The target is a DUF3168 domain-containing protein from Actinomycetes.

Target sequence: MTALTPAVATAVDALREHFAGKPVEVTPDGAGGAFVIVNDIEVGPSYTPSTTWLGFQVSAAYPSADVYPHYTGKLTRTDGQPHGPAIQQVDWQNRPAMQLSRRSNGWRAGIDNAALKAEKVITWLVTQ

Starting nanobody, numbered sequentially along the chain: QVQLVETGGGLVQAGGSLRLSCAASGNIGDIALEGWFRQAPGKQRELVAAITIRGRTLYADSVKGRFTISRDNTKGSVYLQMNSLKPEDTAVYYCAALAALSPFEDHIYWGRGTQVTVSS

Predicted starting complex, target first:
């Protein structure tokens, strides 16, 4: 099993601190990166269920590489509308999931980081 | 289109305080979060603090406990209260808004920046 790179380990620590009070699951990806699942993410009354998990991979190329895409559990919109084109139904890490395709426009190490990106994606999801 | 204007920068002695304000104008729809970045001479621009529309905050380790980001939802303004300032906080501070430009990507809008200089 390949250990996490120092940058990935640092990102994981920052994620645990940022999401303190929420269970965070981390699984090495075997190549120096990690799969991360943050549980108990509130997505608000626009969805059923209104709480889900958020999953993503922090690759060994981080911080130069974007964190993309992200995943949640399956959600249904309470307004009866279908999800938009950035959301696909998939299986991820042996879980039924929605893939949230939110690529950064010009990812920049030192400006963008895994915790900031997670918040950008969550906020986008909850304002749909 | 979002336009961001920073105010509140200036010269302050070490240990002092400043409050930065960011006024946003234009169509604010699709903004995911707002925040402050800073850039010292010869260094890369770095995150200082960010706040989501739901109020969740992010801080750089170097400013935790000294800086507080807040948002006035009535005015649509974002503030950065900076206490216990140190010479290493000297930088141009930029207000930023992070927006979705398409279903697949986002973008950062930047203000012009405001200078903060902390003297010993």
């Amino acid at each position: 099993m390949t250990a996490l790179t120092p940058a990935v380990a640092t990102a994981v620590d920052a994620l645990r601190e940022h999401f303190a009070g929420k269970p965070v699951e981390v699984t090495p990806d075997g190549a120096g990166g990690a799969f991360v699942i943050v549980n108990d993410i509130e997505v608000g009354p626009s969805y059923t269920p209104s709480t889900t998990w958020l999953g993503f991979q922090v690759s060994a190329a981080y911080p130069s590489a974007d964190v993309y895409p992200h995943y949640t559990g399956k959600l249904t919109r309470t307004d009866g509308q279908p999800h938009g084109p950035a959301i696909q139904q998939v299986d991820w890490q042996n879980r039924p999931a929605m893939q949230l395709s939110r690529r950064s426009n010009g990812w920049r190490a030192g400006i963008d980081n895994a915790a900031l990106k997670a918040e950008k994606v969550i906020t986008w999801l909850v304002t749909q | 289109q979002v336009q961001l204007v920073e105010t509140g920068g200036g010269l302050v002695q070490a240990g002092g305080s400043l409050r930065l304000s960011c006024a946003a104008s234009g169509n604010i729809g699709d903004i995911a979060l707002e925040g402050w970045f800073r850039q010292a001479p010869g260094k890369q621009r770095e995150l200082v603090a960010a706040i989501t529309i739901r109020g969740r905050t992010l801080y750089a380790d170097s400013v935790k406990g000294r800086f507080t980001i807040s948002r006035d939802n009535t005015k649509g303004s974002v503030y950065l209260q900076m206490n216990s300032l140190k010479p290493e906080d000297t930088a141009v501070y930029y207000c930023a808004a992070l927006a979705a430009l398409s279903p697949f990507e986002d973008h950062i809008y930047w203000g012009r920046g405001t200078q903060v200089t902390v003297s010993s």

All structures and binding effects described here are computed predictions, and none has been measured.

## Mutant 1: L58I

L58I leaves predicted affinity about the same. The binder's framework residue Leu58 rests against the target's His18, Ala115, Leu116 and Glu119. Isoleucine, similarly hydrophobic but branched closer to the backbone, gives up only Ala115, while the binder's Arg54 loses contact with target Val126. These losses appear tolerable. The starting nanobody remains the baseline, the best design so far, on which each new mutant is built.

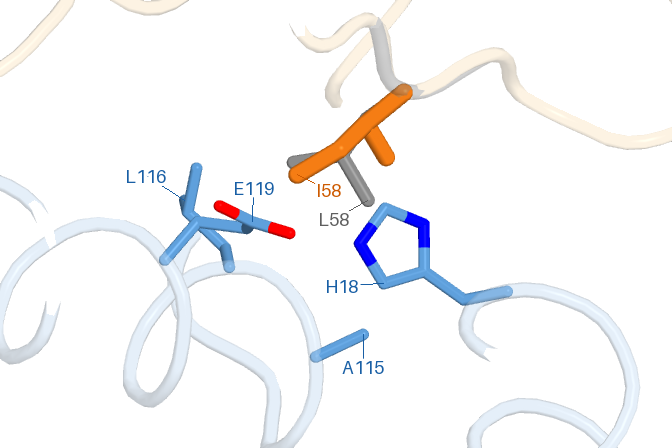
L58I beside target His18, Ala115, Leu116 and Glu119, with the old side chain gray, the new one orange and target residues blue. Each close-up shows one of several predicted models, with close polar atoms joined by dashes; only those that persist from model to model count as bonds in the text.

## Mutant 2: L33K

The L33K mutant is expected to be a much weaker binder. Leu33, in CDR1, lies against the target's helical residues Leu116, Glu119 and Lys120. With lysine, no reliable binding pose emerges. Although Glu119 offers an opposite charge, the site probably favors a nonpolar group, and Lys120 may repel the new amine.

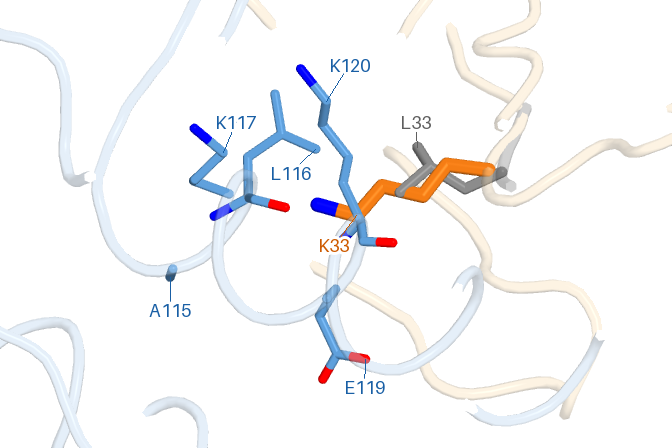
L33K, overlaid on the baseline pose, with target Leu116, Glu119 and Lys120.

## Mutant 3: T52R

With T52R, predicted affinity is lower. The small CDR2 residue Thr52 touches target Glu119. Arginine could in principle pair with that carboxylate, but the mutant cannot be placed on the target with confidence. Its long side chain may not fit where threonine does.

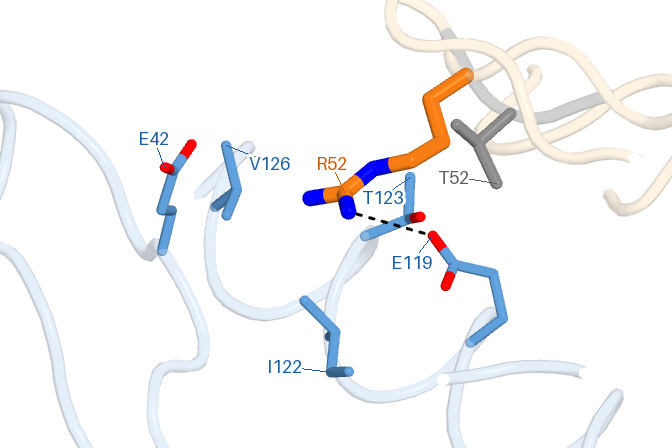
T52R with target Glu119, Ile122, Thr123 and Val126.

## Mutant 4: R56L

R56L also lowers predicted affinity. Arg56, in CDR2, contacts target Phe19 and forms a salt bridge with Glu119, though it sits near the target's positive Lys22. Leucine removes both the attraction and the possible repulsion, and the pose becomes uncertain. The salt bridge seems to matter more.

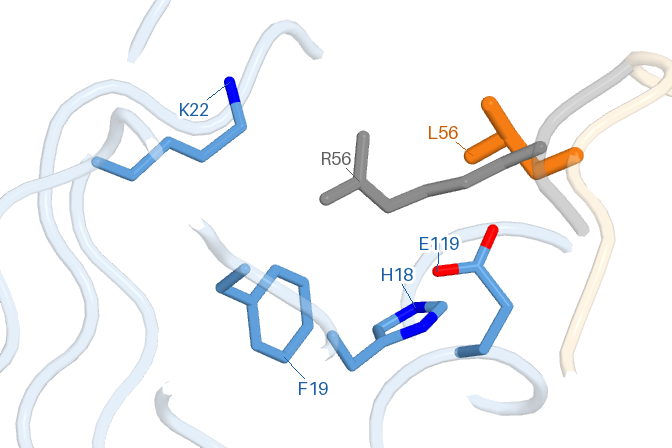
R56L with target His18, Phe19, Lys22 and Glu119.

## Mutant 5: D106Q

Predicted affinity is far lower for D106Q. In CDR3, Asp106 hydrogen-bonds to the backbone of target Asn105 and forms a salt bridge with target Lys120. Glutamine can still make hydrogen bonds, but it is longer and neutral, and the mutant has no dependable pose. The missing charge is a likely cause.

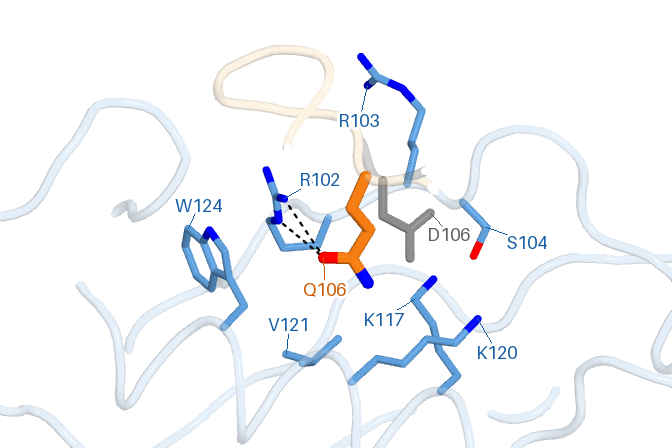
D106Q with target Arg102, Arg103, Ser104 and Lys120.

## Mutant 6: T52Q

T52Q is expected to give a weaker binder. Where the binder's Thr52 met target Glu119, glutamine leaves the interface poorly defined. Since a neutral replacement shares arginine's outcome, added length or the loss of threonine's branched shape is a more plausible explanation than charge.

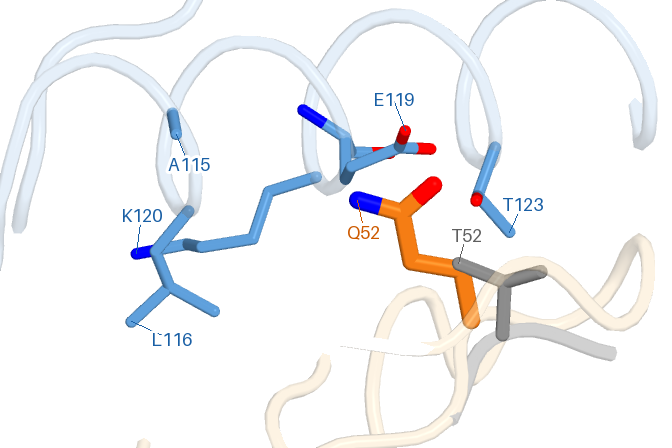
T52Q, overlaid on the baseline pose, with target Leu116, Glu119 and Thr123.

## Mutant 7: H107T

Predicted affinity is essentially unchanged by H107T. Neither histidine nor threonine at this CDR3 position makes a persistent contact with the target, which may explain the tolerance. A hydrogen bond appears between the backbone of binder Thr57 and target His18, without evident benefit. The mutation is not kept.

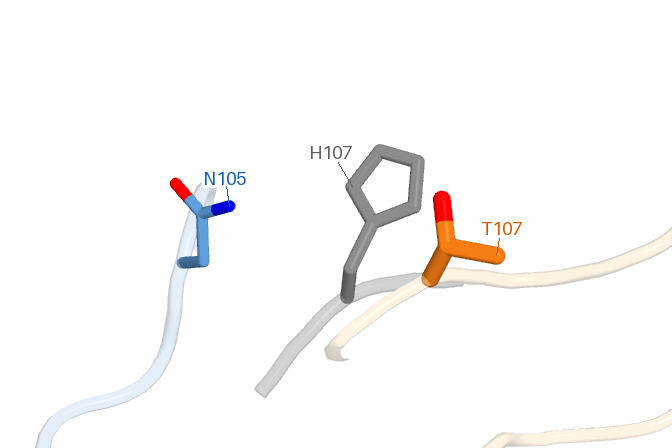
H107T with target Asn105.

## Mutant 8: I108S

The I108S mutant is expected to bind about as well as the baseline. Ile108, in CDR3, leans on target Arg108, which the smaller serine only grazes. Elsewhere, the binder loses the contacts of Leu33 with target Lys120 and of Arg54 with target Val126, along with Asp106's salt bridge to Lys120. In exchange, its Thr57 backbone bonds to target His18 and its Leu101 meets target Lys117. Gains and losses may offset each other, and the baseline stays as it is.

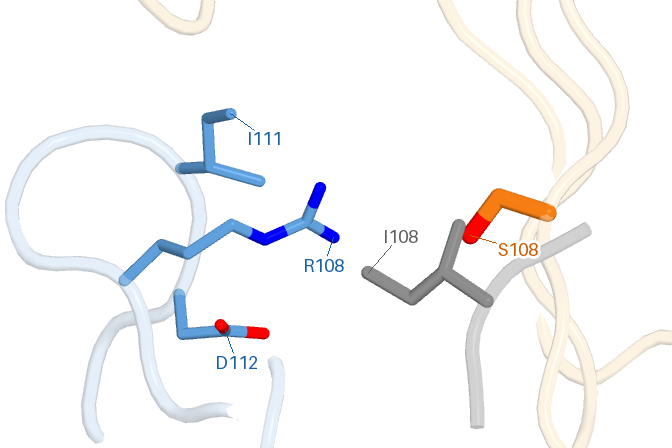
I108S with target Arg108, Ile111 and Asp112.

## Mutant 9: T52K

For T52K, predicted affinity is lower. The threonine that touched target Glu119 gives way to a long, positive side chain, and no trustworthy pose results. Arginine, glutamine and lysine together suggest that binder position 52 needs a compact residue, even with an acidic neighbor.

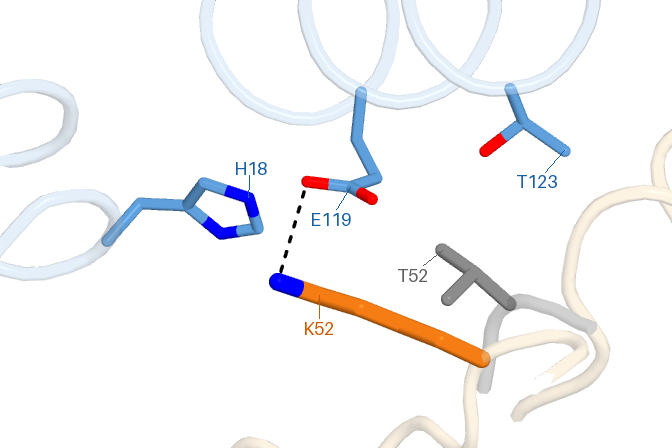
T52K with target His18, Glu119 and Thr123.

## Mutant 10: L101V

With L101V, predicted affinity is higher. Leu101, in CDR3, only brushes target Arg102, and valine has no lasting contact at all. The gains come farther along the loop: binder Glu105 lies against target Arg103 and forms a salt bridge with it, while binder Asp106 pairs with target Arg102. The shorter, beta-branched valine may favor a loop shape that brings these charges together. L101V enters the baseline.

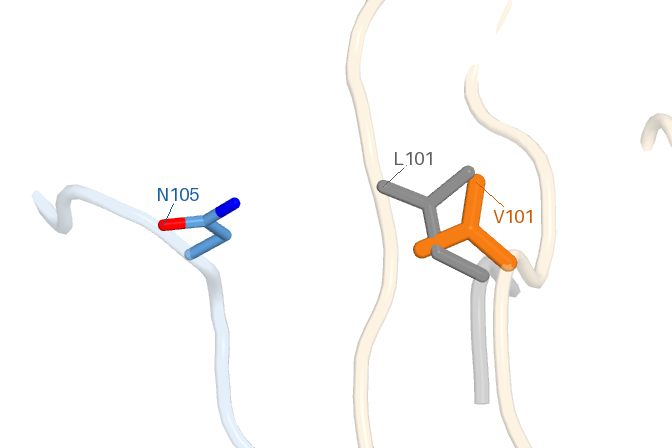
L101V with target Asn105.

## Mutant 11: F104D

Adding F104D is expected to make a weaker binder. In the new baseline, the ring of CDR3 residue Phe104 covers the target's Pro85 and Ala86, and its backbone bonds to that of target Arg103. Aspartate keeps the backbone bond but loses the nonpolar contacts, for which a small carboxylate is poorly suited. Binder Glu105 also loses its packing and salt bridge with Arg103, and binder Arg56 its hydrogen bond to target His18, so the cost may extend beyond the ring.

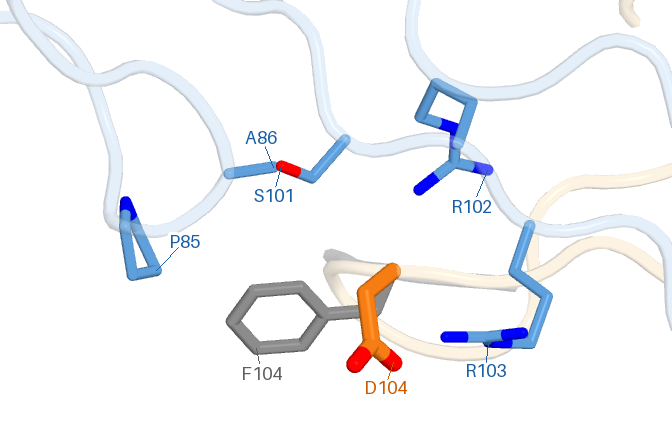
F104D with target Pro85, Ala86 and Arg103.

## Mutant 12: R56F

R56F has lower predicted affinity than the baseline. Binder Arg56 here donates a hydrogen bond to target His18 and pairs with target Glu119. Phenylalanine still touches Glu119 but supplies neither polar interaction, and binder Thr52 loses its own contact with that glutamate. Bulk alone apparently cannot replace the guanidinium group.

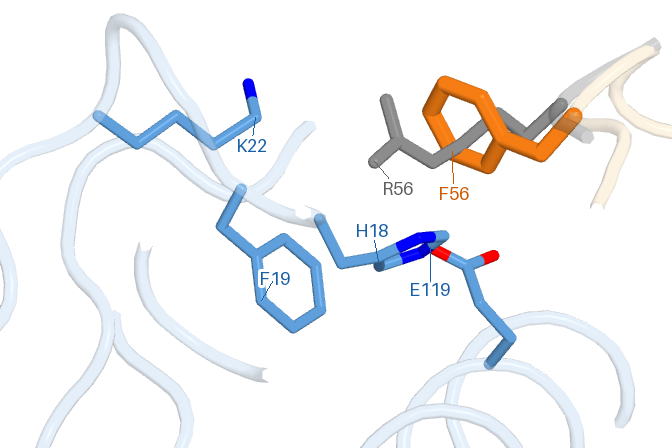
R56F with target His18, Phe19, Lys22 and Glu119.

## Mutant 13: L58F

L58F sharply lowers predicted affinity. Phenylalanine meets the same target residues as leucine, namely His18, Ala115, Leu116 and Glu119, so the contacts do not explain the drop. Given that isoleucine is tolerated, one possibility is that a larger, rigid ring fits poorly here.

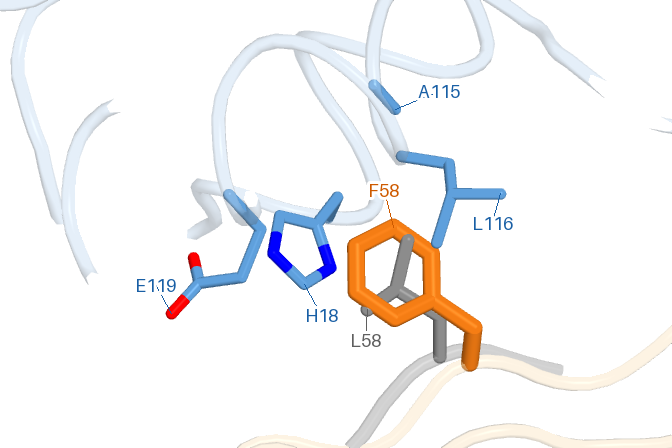
L58F with target His18, Ala115, Leu116 and Glu119.

## Mutant 14: L98Y

The L98Y mutant is expected to be a much stronger binder. In the baseline, CDR3 residue Leu98 contacts target Lys120. Tyrosine retains that contact, reaches target Leu116 and hydrogen-bonds to target Asp112. A broad ring tipped with a hydroxyl seems well matched to a nonpolar surface with a carboxylate at its edge. The gain comes even though binder Thr52 parts from target Glu119 and binder Asp106 loses its salt bridge to target Arg102. The baseline becomes L101V+L98Y.

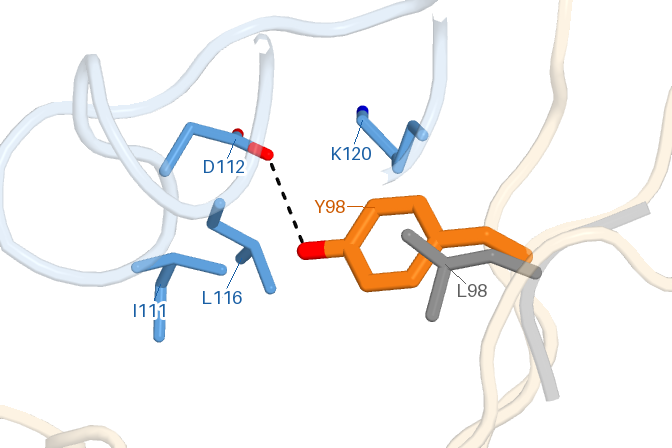
L98Y with target Ile111, Asp112, Leu116 and Lys120.

## Mutant 15: A32R

A32R raises predicted affinity. Ala32, in CDR1, touches target Thr123. Arginine preserves this contact and adds a hydrogen bond to Thr127, one turn farther along the target helix. Its reach and polar tip probably account for the benefit, and the mutation is carried forward.

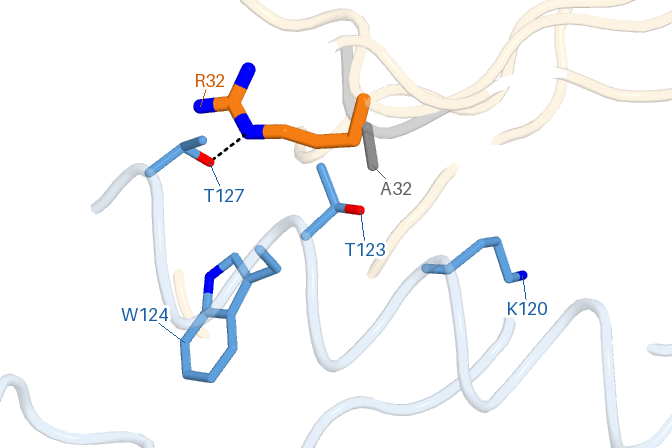
A32R with target Lys120, Thr123, Trp124 and Thr127.

## Mutant 16: D106L

With D106L, predicted affinity is far lower. Binder Asp106 makes main-chain hydrogen bonds with target Arg103 and Asn105, and a salt bridge with target Lys120. Leucine merely rests against Lys120. Binder Tyr98 also loses its bond to target Asp112, although binder Leu33 regains target Glu119. Taken with D106Q, this suggests that aspartate both pairs with the lysine and helps hold CDR3 in place.

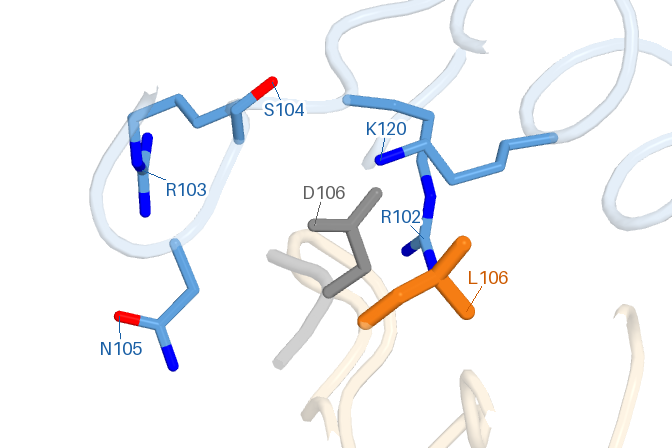
D106L with target Arg103, Asn105 and Lys120.

## Mutant 17: R56G

R56G is expected to yield a weaker binder. Lacking a side chain, glycine forfeits arginine's hydrogen bond to target His18 and its salt bridge with target Glu119, and makes no stable contact. Binder Leu58 loses target Leu116, while binder Leu33 picks up Glu119. Leucine, phenylalanine and glycine all fall short at position 56, pointing to arginine's polar interactions as the common loss.

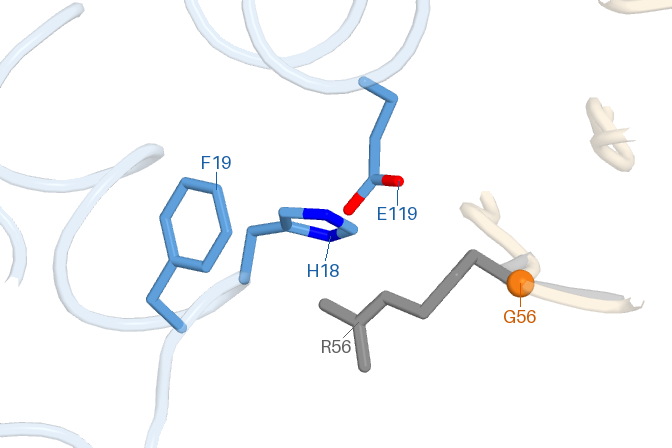
R56G with target His18, Phe19 and Glu119.

## The resulting design

The best design is A32R+L98Y+L101V. Its predicted affinity is much higher than that of the starting nanobody, and its interface is modelled with confidence.

Final sequence: QVQLVETGGGLVQAGGSLRLSCAASGNIGDIRLEGWFRQAPGKQRELVAAITIRGRTLYADSVKGRFTISRDNTKGSVYLQMNSLKPEDTAVYYCAAYAAVSPFEDHIYWGRGTQVTVSS

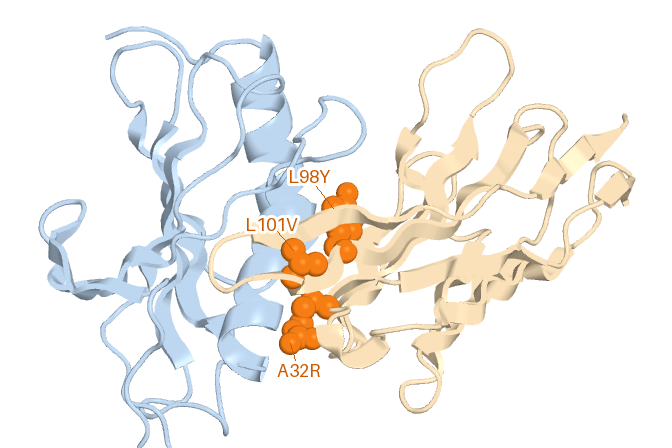
The final complex, with the target pale blue, the binder pale orange and the side chains of A32R+L98Y+L101V as orange spheres.

The predictions favor a binder that covers the target's surface from Ile111 to Thr127 with nonpolar groups and well-placed polar partners. Binder position 98 suits a tyrosine, which lies over target Leu116 and Lys120 and bonds to Asp112. Position 32 benefits from an arginine that reaches target Thr127. Charge pairing appears central, with binder Asp106 facing target Lys120 and binder Arg56 facing target Glu119. Around these pairs, the predictions prefer leucine at binder position 33, leucine or isoleucine at 58, and a compact threonine at 52.

Against the target's loops, the favored CDR3 has Phe104 on target Pro85 and Ala86, an acidic Glu105 beside target Arg103, and a valine at 101 that seems to help indirectly. Binder positions 107 and 108 tolerate the smaller polar residues tried. The changes to avoid, according to the predictions, are removing the charge at 56 or 106, introducing lysine at 33 or aspartate at 104, lengthening the side chain at 52, and placing a phenyl ring at 58.